# Side-chain replacements in a minibinder against a MORN repeat protein

The target was a MORN repeat-containing protein from an unclassified Marseillevirus.

Target sequence: METFLEPREWSALYLVVEQRLVERKETERWEETLNGKRVAVEETGTFSYLLGTNTRHGPFKIVEKRKHMELESFGTFFNGKLEGEFSQKKYLVSDTEGRSMCPLETMSVYKKGRRETFLLK

Starting binder: MSEKVRRVLARLREAAAEAKRRGLSEDEQVDAVARELKRLAPNPPQYSPEEAERFINALKNLVSQ

Modelled complex:
């Protein structure tokens, strides 16, 4: 079936194919103390790597899940460092309704791993 | 990588494998993959000739090996 790619998705497709990037899924779990209580945190990242290396390069997505919040992060690595746009969507999660429909969104621009700009949306 | 990009990439790899099984040449395999991409995602950016050439050359990475 047809798939309408956004401009950023065309760029990601090109980069993955051109540089032979491979995708790896990585999950970490830990606990934090919030208001005197220990709460579970789970972070799942899907990262692109240069073929045959442990160097992150290309598009990635990170989903951080907490009891009442999910945070989705999207960005690009260039030779192991954040490069270009880095955006986040923060969703509230309730026990009855699940994830909210309207996230709080932010965007930053990185160059060689350093944040050059920040924008609330 | 978005789920849409992942789906398209998987389909392109399938097209490359099919072309290889049919004994097509590398250039014919690239053509098959490019046609499949056009079918799957019919609204590509307005590429310059140089950009289009680079994209086609990148598709060679899907048919190599």
């Amino acid at each position: 079936m047809e798939t309408f790619l956004e401009p950023r998705e065309w760029s990601a497709l090109y980069l993955v194919v051109e540089q032979r990037l491979v995708e790896r899924k990585e999950t970490e779990r830990w606990e934090e103390t919030l208001n005197g209580k220990r709460v579970a945190v789970e972070e799942t990242g899907t990262f692109s790597y240069l073929l045959g290396t442990n160097t992150r390069h290309g598009p990635f997505k990170i989903v951080e899940k907490r009891k009442h919040m999910e945070l989705e992060s999207f960005g690009t690595f260039f030779n192991g460092k954040l490069e270009g746009e880095f955006s986040q969507k923060k969703y509230l999660v309730s026990d009855t309704e699940g994830r909210s429909m309207c996230p709080l969104e932010t965007m930053s621009v990185y160059k060689k791993g350093r944040r050059e700009t920040f924008l609330l949306k | 990588m978005s789920e849409k990009v992942r789906r398209v990439l998987a389909r392109l790899r399938e097209a490359a494998a099919e072309a290889k099984r049919r004994g097509l040449s590398e250039d014919e395999q690239v053509d098959a993959v490019a046609r499949e991409l056009k079918r799957l995602a019919p609204n590509p950016p307005q590429y310059s000739p140089e950009e289009a050439e680079r994209f086609i050359n990148a598709l060679k990475n899907l048919v190599s090996q």

All structures and binding effects described here were predicted by computation, not measured in a laboratory.

## A41V and A58S

Binder A41, in a loop, lay against target L5 and W10, while A58, in helix 3, met target Y14 and E18. Together, A41V and A58S were predicted to make the binder bind far worse than the baseline (the best design so far, here the starting one). No reliable pose emerged. Valine may have crowded a snug site, or serine may have suited nonpolar packing poorly.

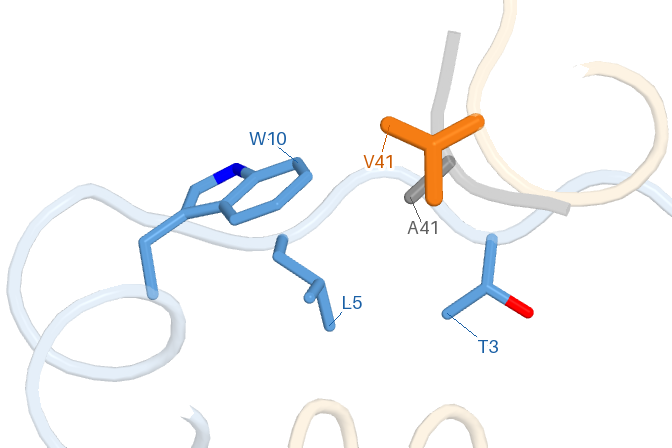
A41V overlaid on the baseline pose near target T3, L5 and W10, with the old side chain gray, the new one orange and target residues blue. Throughout, dashed lines are the polar contacts of just the one model drawn; only those that persist from model to model count as bonds in the text.

## R6F and L40Y

Binder R6, in helix 1, formed a salt bridge with target E23, and L40, in helix 2, shared a backbone hydrogen bond with target T3. R6F with L40Y was a predicted loss for binding, and was not kept. The pose shifted: F6 settled on target T46, P59, F60, K61 and F74, while Y40 packed and paired backbones with target L5. Either the lost salt bridge or the altered backbone pairing could have outweighed the new packing.

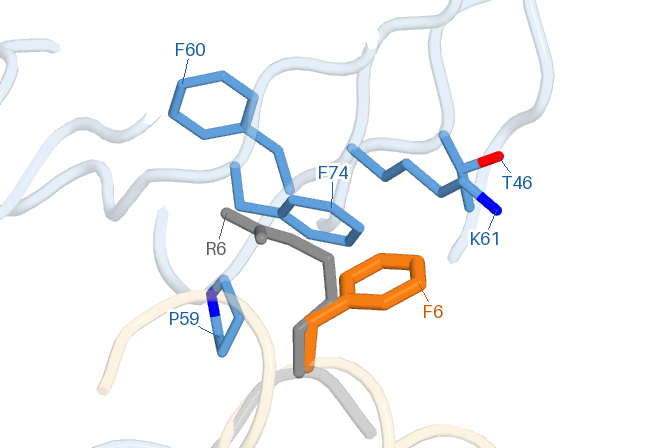
R6F by target T46, P59, F60, K61 and F74, with the old binder overlaid on the new pose.

## L40F and A58R

This mutant replaced L40, the backbone partner of target T3, and A58, which rested on target Y14 and E18. Basically, L40F and A58R pushed predicted binding sharply downward. The model could not place the binder with confidence. Both side chains grew, so crowding was plausible, even though arginine could in principle pair with target E18.

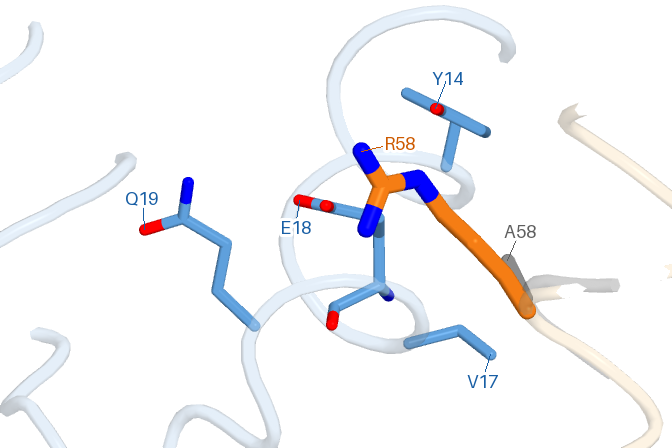
A58R overlaid on the baseline pose near target Y14, V17, E18 and Q19.

## K4N, R6F and L40Y

Binder K4, in helix 1, touched target T3, hydrogen-bonded to the target F4 backbone and formed a salt bridge with target E9. K4N was combined with R6F and L40Y, at the partners of target E23 and T3. The mutant's predicted affinity decreased, leaving the starting design as the baseline.

N4 hydrogen-bonded to target E9 but lacked the charge for a salt bridge. F6 found the same patch as before, and Y40 again paired with target L5 in a shifted pose, suggesting that K4N had not remedied the earlier problem.

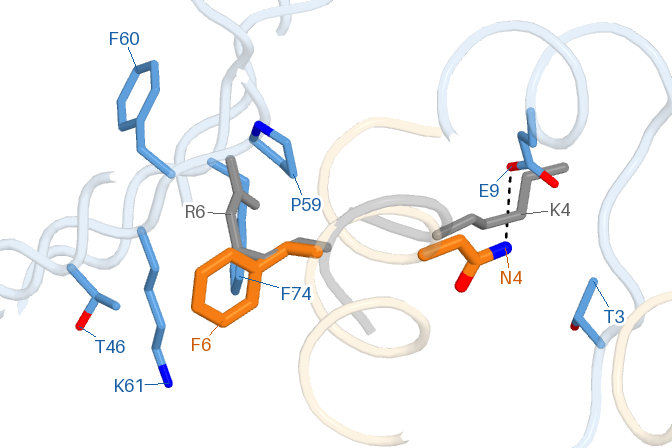
K4N and R6F by target T3, E9, T46, P59, F60, K61 and F74, with the old binder overlaid on the new pose.

## R6F and R39Y

Here the replacement of R6, the partner of target E23, accompanied one at R39, a helix 2 residue that only grazed target E2. Against the baseline, R6F with R39Y greatly raised predicted affinity, and this mutant became the new baseline.

F6 covered target T46, P59, F60, K61 and F74, a strand surface whose rings and aliphatic stretches suit an aromatic side chain. Binder M1 moved from target E23 to R8, E9 and E85. Y39 merely brushed target M1, so F6 was the likelier contributor, although it was not tested alone. The contrast also cast suspicion on L40Y in the earlier mutants.

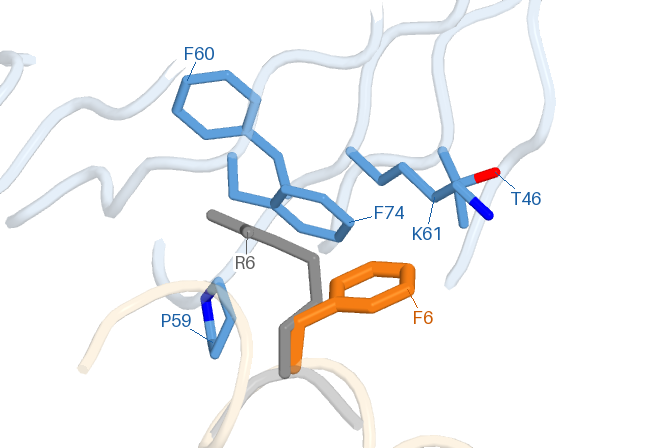
R6F against target T46, P59, F60, K61 and F74, with the old binder overlaid on the new pose.

## L37I, P42L and F55W

Binder L37, in helix 2, touched target W10 and L13; loop residue P42 met target F4; and F55, in helix 3, lay on target W10 and Y14. L37I, P42L and F55W were predicted to be highly detrimental to binding. No dependable complex was found. All three residues remained hydrophobic, suggesting that shape or loop rigidity mattered too.

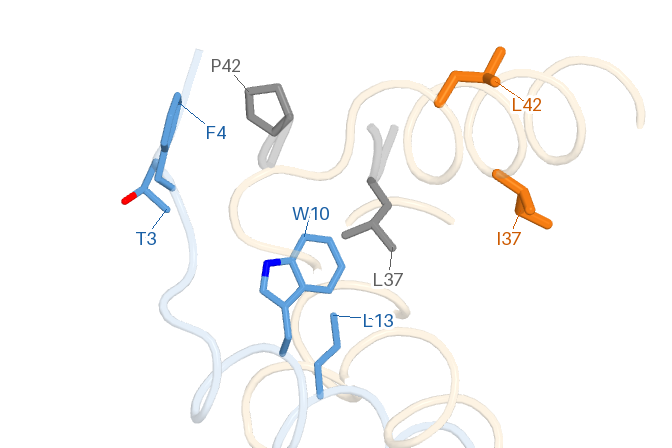
L37I and P42L overlaid on the baseline pose near target T3, F4, W10 and L13.

## K4N, Y47K and A58I

Binder K4 engaged target E9 and the F4 backbone, loop residue Y47 skimmed target W10, and A58 touched target Y14, V17 and E18. K4N, Y47K and A58I made the modelled binding much worse.

N4 retained only a hydrogen bond to target E9, and K47 hardly reached target Y14. I58 kept alanine's partners, but binder N61 lost its bond to the target V17 backbone. These polar losses may have outweighed a new salt bridge between binder R54 and target E18.

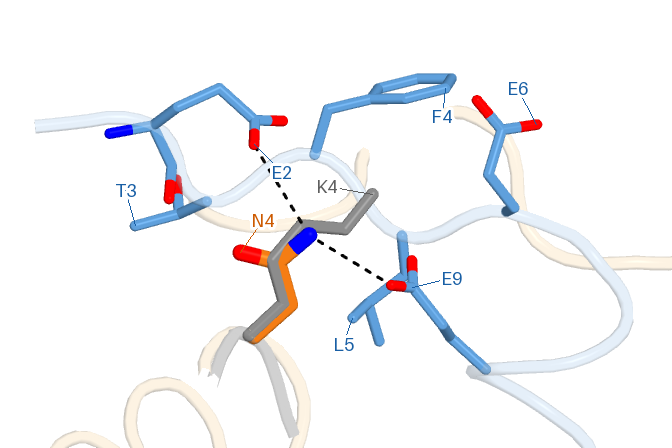
K4N among target E2, T3, F4, L5, E6 and E9.

## S2G, E3S and L40S

In helix 1, binder S2 touched target F74 and G75 and bonded to the E85 backbone, while E3 touched target F74 and paired with K89. L40 met target E2 and T3. S2G, E3S and L40S were a large predicted loss for binding. The pose became uncertain, perhaps because the smaller residues gave up packing, a hydroxyl bond and a salt bridge at once.

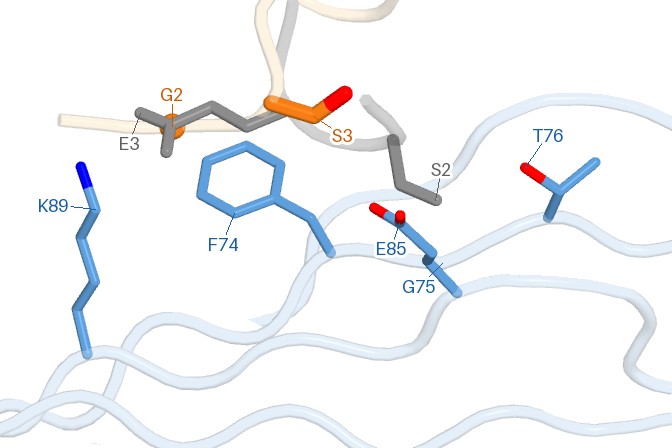
S2G and E3S overlaid on the baseline pose near target F74, G75, T76, E85 and K89.

## R7W, L40K and N61W

Binder R7, in helix 1, sat near the like charge of target K61, and L40 met target E2 and T3. N61, in helix 3, bonded to the backbone of target V17 and E18. R7W, L40K and N61W drove computed binding steeply downward.

W7 packed against target K61 and F74, K40 paired backbones with target L5, and W61 reached target R20, L21 and L51. The added packing apparently could not offset the missing N61 hydrogen bonds or the altered pairing at position 40.

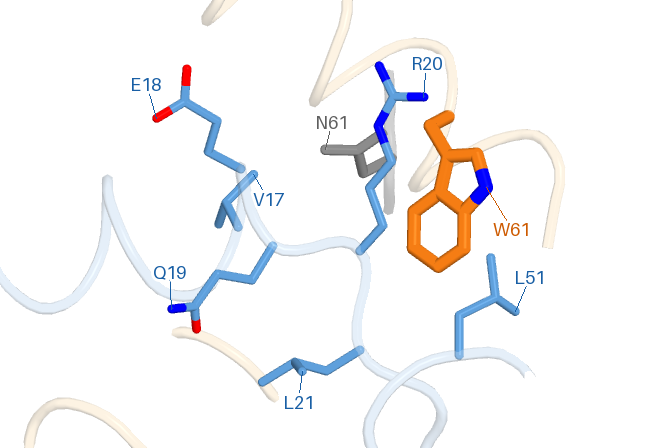
N61W among target V17, E18, Q19, R20, L21 and L51.

## F6Y and A41F

Binder F6 occupied the patch around target P59 and F74, and A41 adjoined target L5 and W10. With F6Y and A41F, predicted affinity fell substantially. No trustworthy pose remained. Tyrosine may have buried an unpaired hydroxyl, or phenylalanine may have overfilled the alanine site.

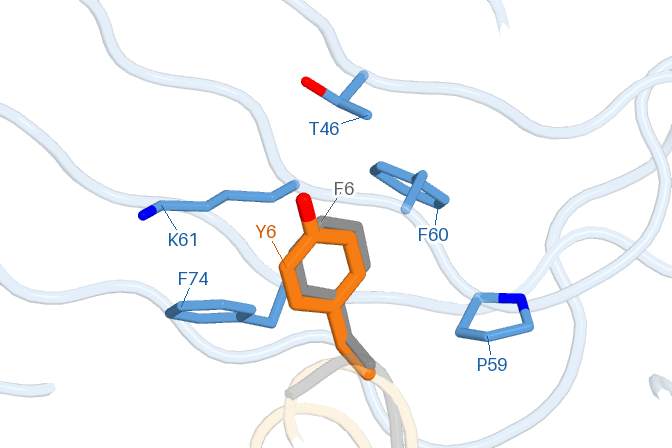
F6Y near target T46, P59, F60, K61 and F74.

## S2T, N43W and P44Y

Binder S2 contacted target F74, G75 and E85. In the loop, N43 touched target F4 and hydrogen-bonded with L5 and W10, while P44 rested on target W10. Relative to the baseline, S2T, N43W and P44Y lowered predicted affinity considerably. The binder had no clear placement, possibly because two large aromatics distorted a closely fitted loop.

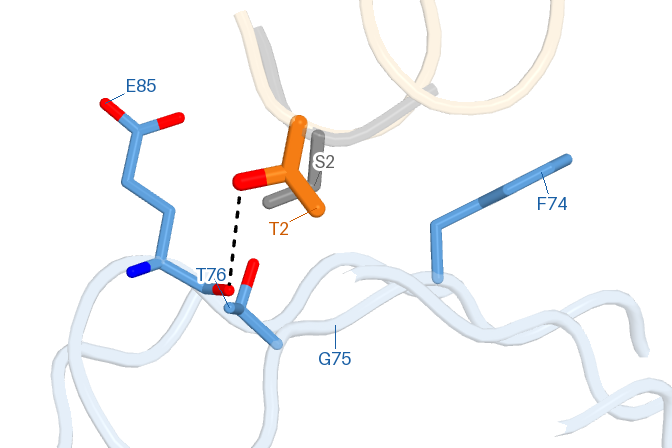
S2T near target F74, G75, T76 and E85.

## E3F and P45M

Binder E3 lay on target F74 and formed a salt bridge with K89, while loop residue P45 packed against target W10. E3F with P45M was predicted to be very harmful to binding. The resulting pose was unreliable. Phenylalanine could not preserve the charge pair, and methionine may have loosened the loop.

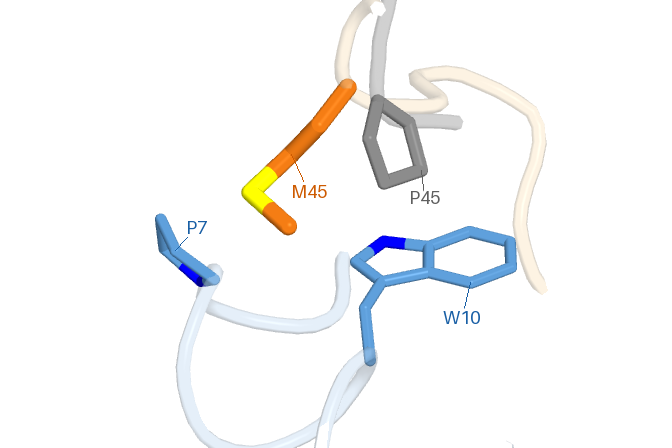
P45M overlaid on the baseline pose near target P7 and W10.

## P42A and N61Q

Binder P42 touched target F4, while N61 bonded to the backbone of target V17 and E18 and leaned on Q19 and R20. P42A and N61Q were predicted to leave a far weaker binder. No convincing complex formed in the model. Glutamine's extra carbon may have misplaced the amide, or losing proline may have relaxed the loop.

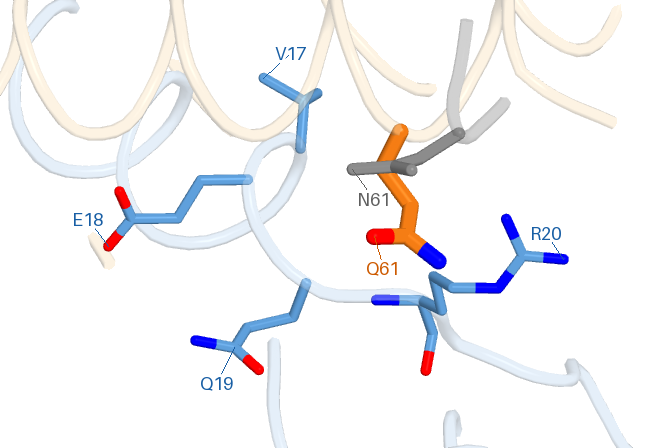
N61Q overlaid on the baseline pose near target V17, E18, Q19 and R20.

## M1K and N43F

Binder M1 packed on target R8 and E9 and bonded through its backbone to E85. N43 engaged target F4, L5 and W10. M1K with N43F was a major predicted loss for binding, with no well-defined pose. Phenylalanine lacked asparagine's hydrogen-bonding amide, and lysine may have brought positive charge too near target R8.

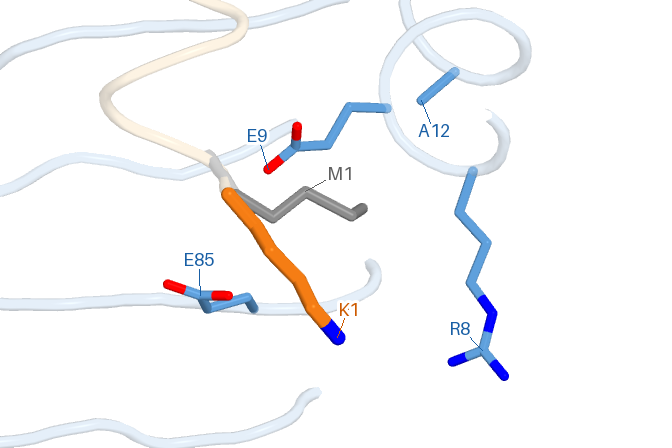
M1K near target R8, E9, A12 and E85.

## R7A and N61L

Binder R7 lay close to the positive target K61, and N61 bonded to the backbone of target V17 and E18. R7A and N61L sent modelled binding far downward, and the pose was unresolved. Any relief of charge repulsion was apparently insufficient. Leucine resembles asparagine in size, but its side chain cannot make hydrogen bonds.

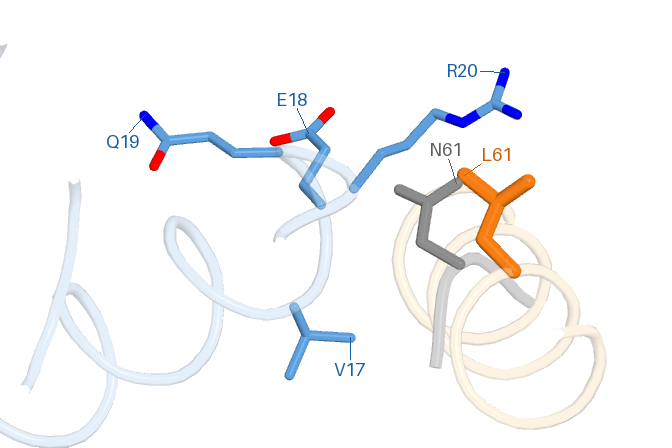
N61L near target V17, E18, Q19 and R20.

## Y39Q, L40I and R54K

Binder Y39 grazed target M1, L40 packed on target E2 and paired backbones with T3, and R54, in helix 3, brushed target Y14. With Y39Q, L40I and R54K, predicted affinity increased, and this mutant became the baseline.

Q39 made no lasting contact, while I40 and K54 scarcely reached target T3 and Y14, respectively. Their own contacts therefore did not explain the gain. Elsewhere, binder S2 added a backbone bond to target E85, V8 met target L5, and F55 met target L13, suggesting a subtly improved fit.

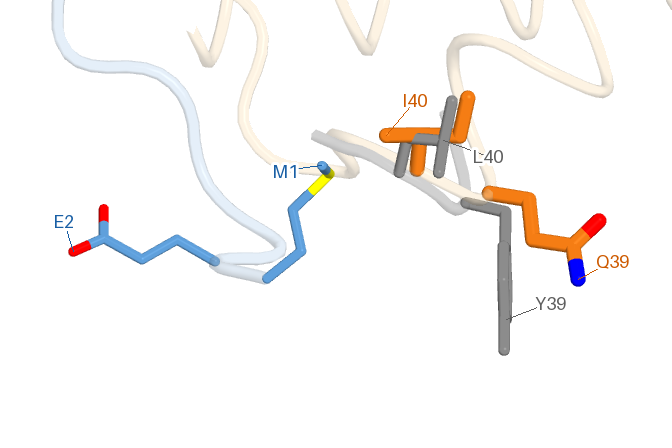
L40I and Y39Q near target M1 and E2.

## E3G and F6I

Binder E3 touched target F74 and paired with K89, though it also sat near the negative target E72. F6 covered the patch around target P59. E3G with F6I cut predicted affinity far below the baseline. No credible pose was obtained. Glycine removed the salt bridge and may have weakened helix 1, while isoleucine lacked a broad, flat ring.

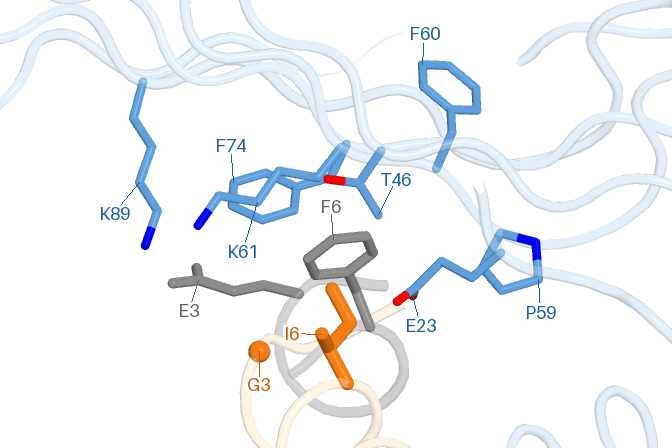
F6I and E3G near target E23, T46, P59, F60, K61, F74 and K89.

## F6R, P44L and K54R

Binder F6 lay on the target's strands, P44 touched target W10, and K54 skimmed target Y14. F6R, P44L and K54R were predicted to be strongly detrimental to binding, leaving the pose in doubt. R54 had been present in the previous baseline, so losing the aromatic ring or the proline seemed the likelier cause.

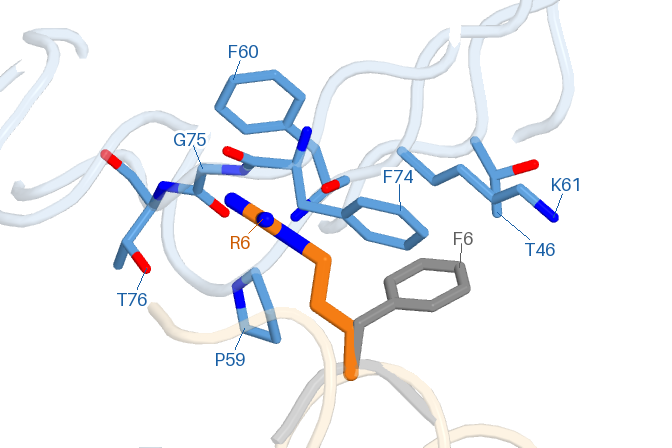
F6R overlaid on the baseline pose near target T46, P59, F60, K61, F74, G75 and T76.

## K4W, K54A and F55I

Binder K4 engaged target F4, L5 and E9, K54 lightly touched target Y14, and F55 packed on target W10, L13 and Y14. K4W, K54A and F55I made predicted binding much worse. The complex could not be modelled reliably. Tryptophan forfeited the salt bridge to target E9, and isoleucine probably covered the target helix less fully.

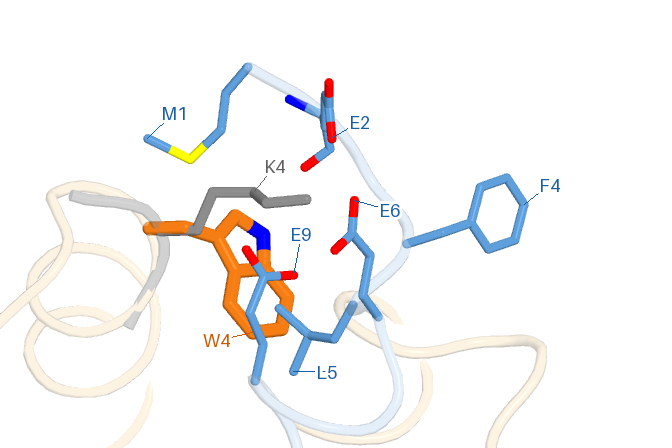
K4W overlaid on the baseline pose near target M1, E2, F4, L5, E6 and E9.

## The best design

The best design carried R6F, R39Q, L40I and R54K relative to the start. It was predicted to bind far better than the starting binder, with a confidently modelled interface.

Final binder: MSEKVFRVLARLREAAAEAKRRGLSEDEQVDAVARELKQIAPNPPQYSPEEAEKFINALKNLVSQ

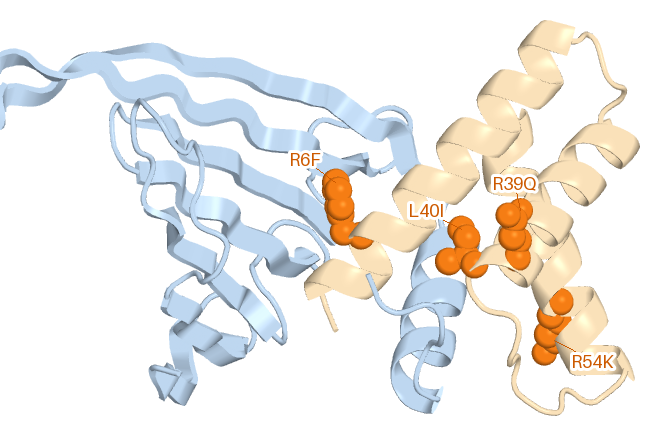
The final complex, with the target pale blue, the binder pale orange and side chains differing from the start as orange spheres.

## What this target wants from a binder

The predictions favored two main areas of nonpolar packing. On the target's strands, the patch around P59 and F74 suited phenylalanine at binder position 6. On the target's helix, W10, L13, Y14 and V17 were covered by binder L37, F55 and L62, the small A41 and A58, and the prolines P44 and P45.

Polar contacts framed these areas. Binder E3, K4 and R13 paired with the opposite charges of target K89, E9 and E23, respectively. The short polar side chains of binder S2, N43 and N61 bonded to the target backbone at E85, L5 and V17–E18. Binder positions 39, 40 and 54 finally made little contact, and accepted glutamine, isoleucine and lysine.

Because replacements always came in groups, advice on any single position remains an inference. The predictions argued against enlarging the interface alanines, replacing the loop prolines or the two asparagines, removing the charges at binder positions 3 and 4, and placing an aromatic at position 40. They favored keeping F6 and F55, and preserving close fit and polar bonds over simply adding hydrophobic bulk.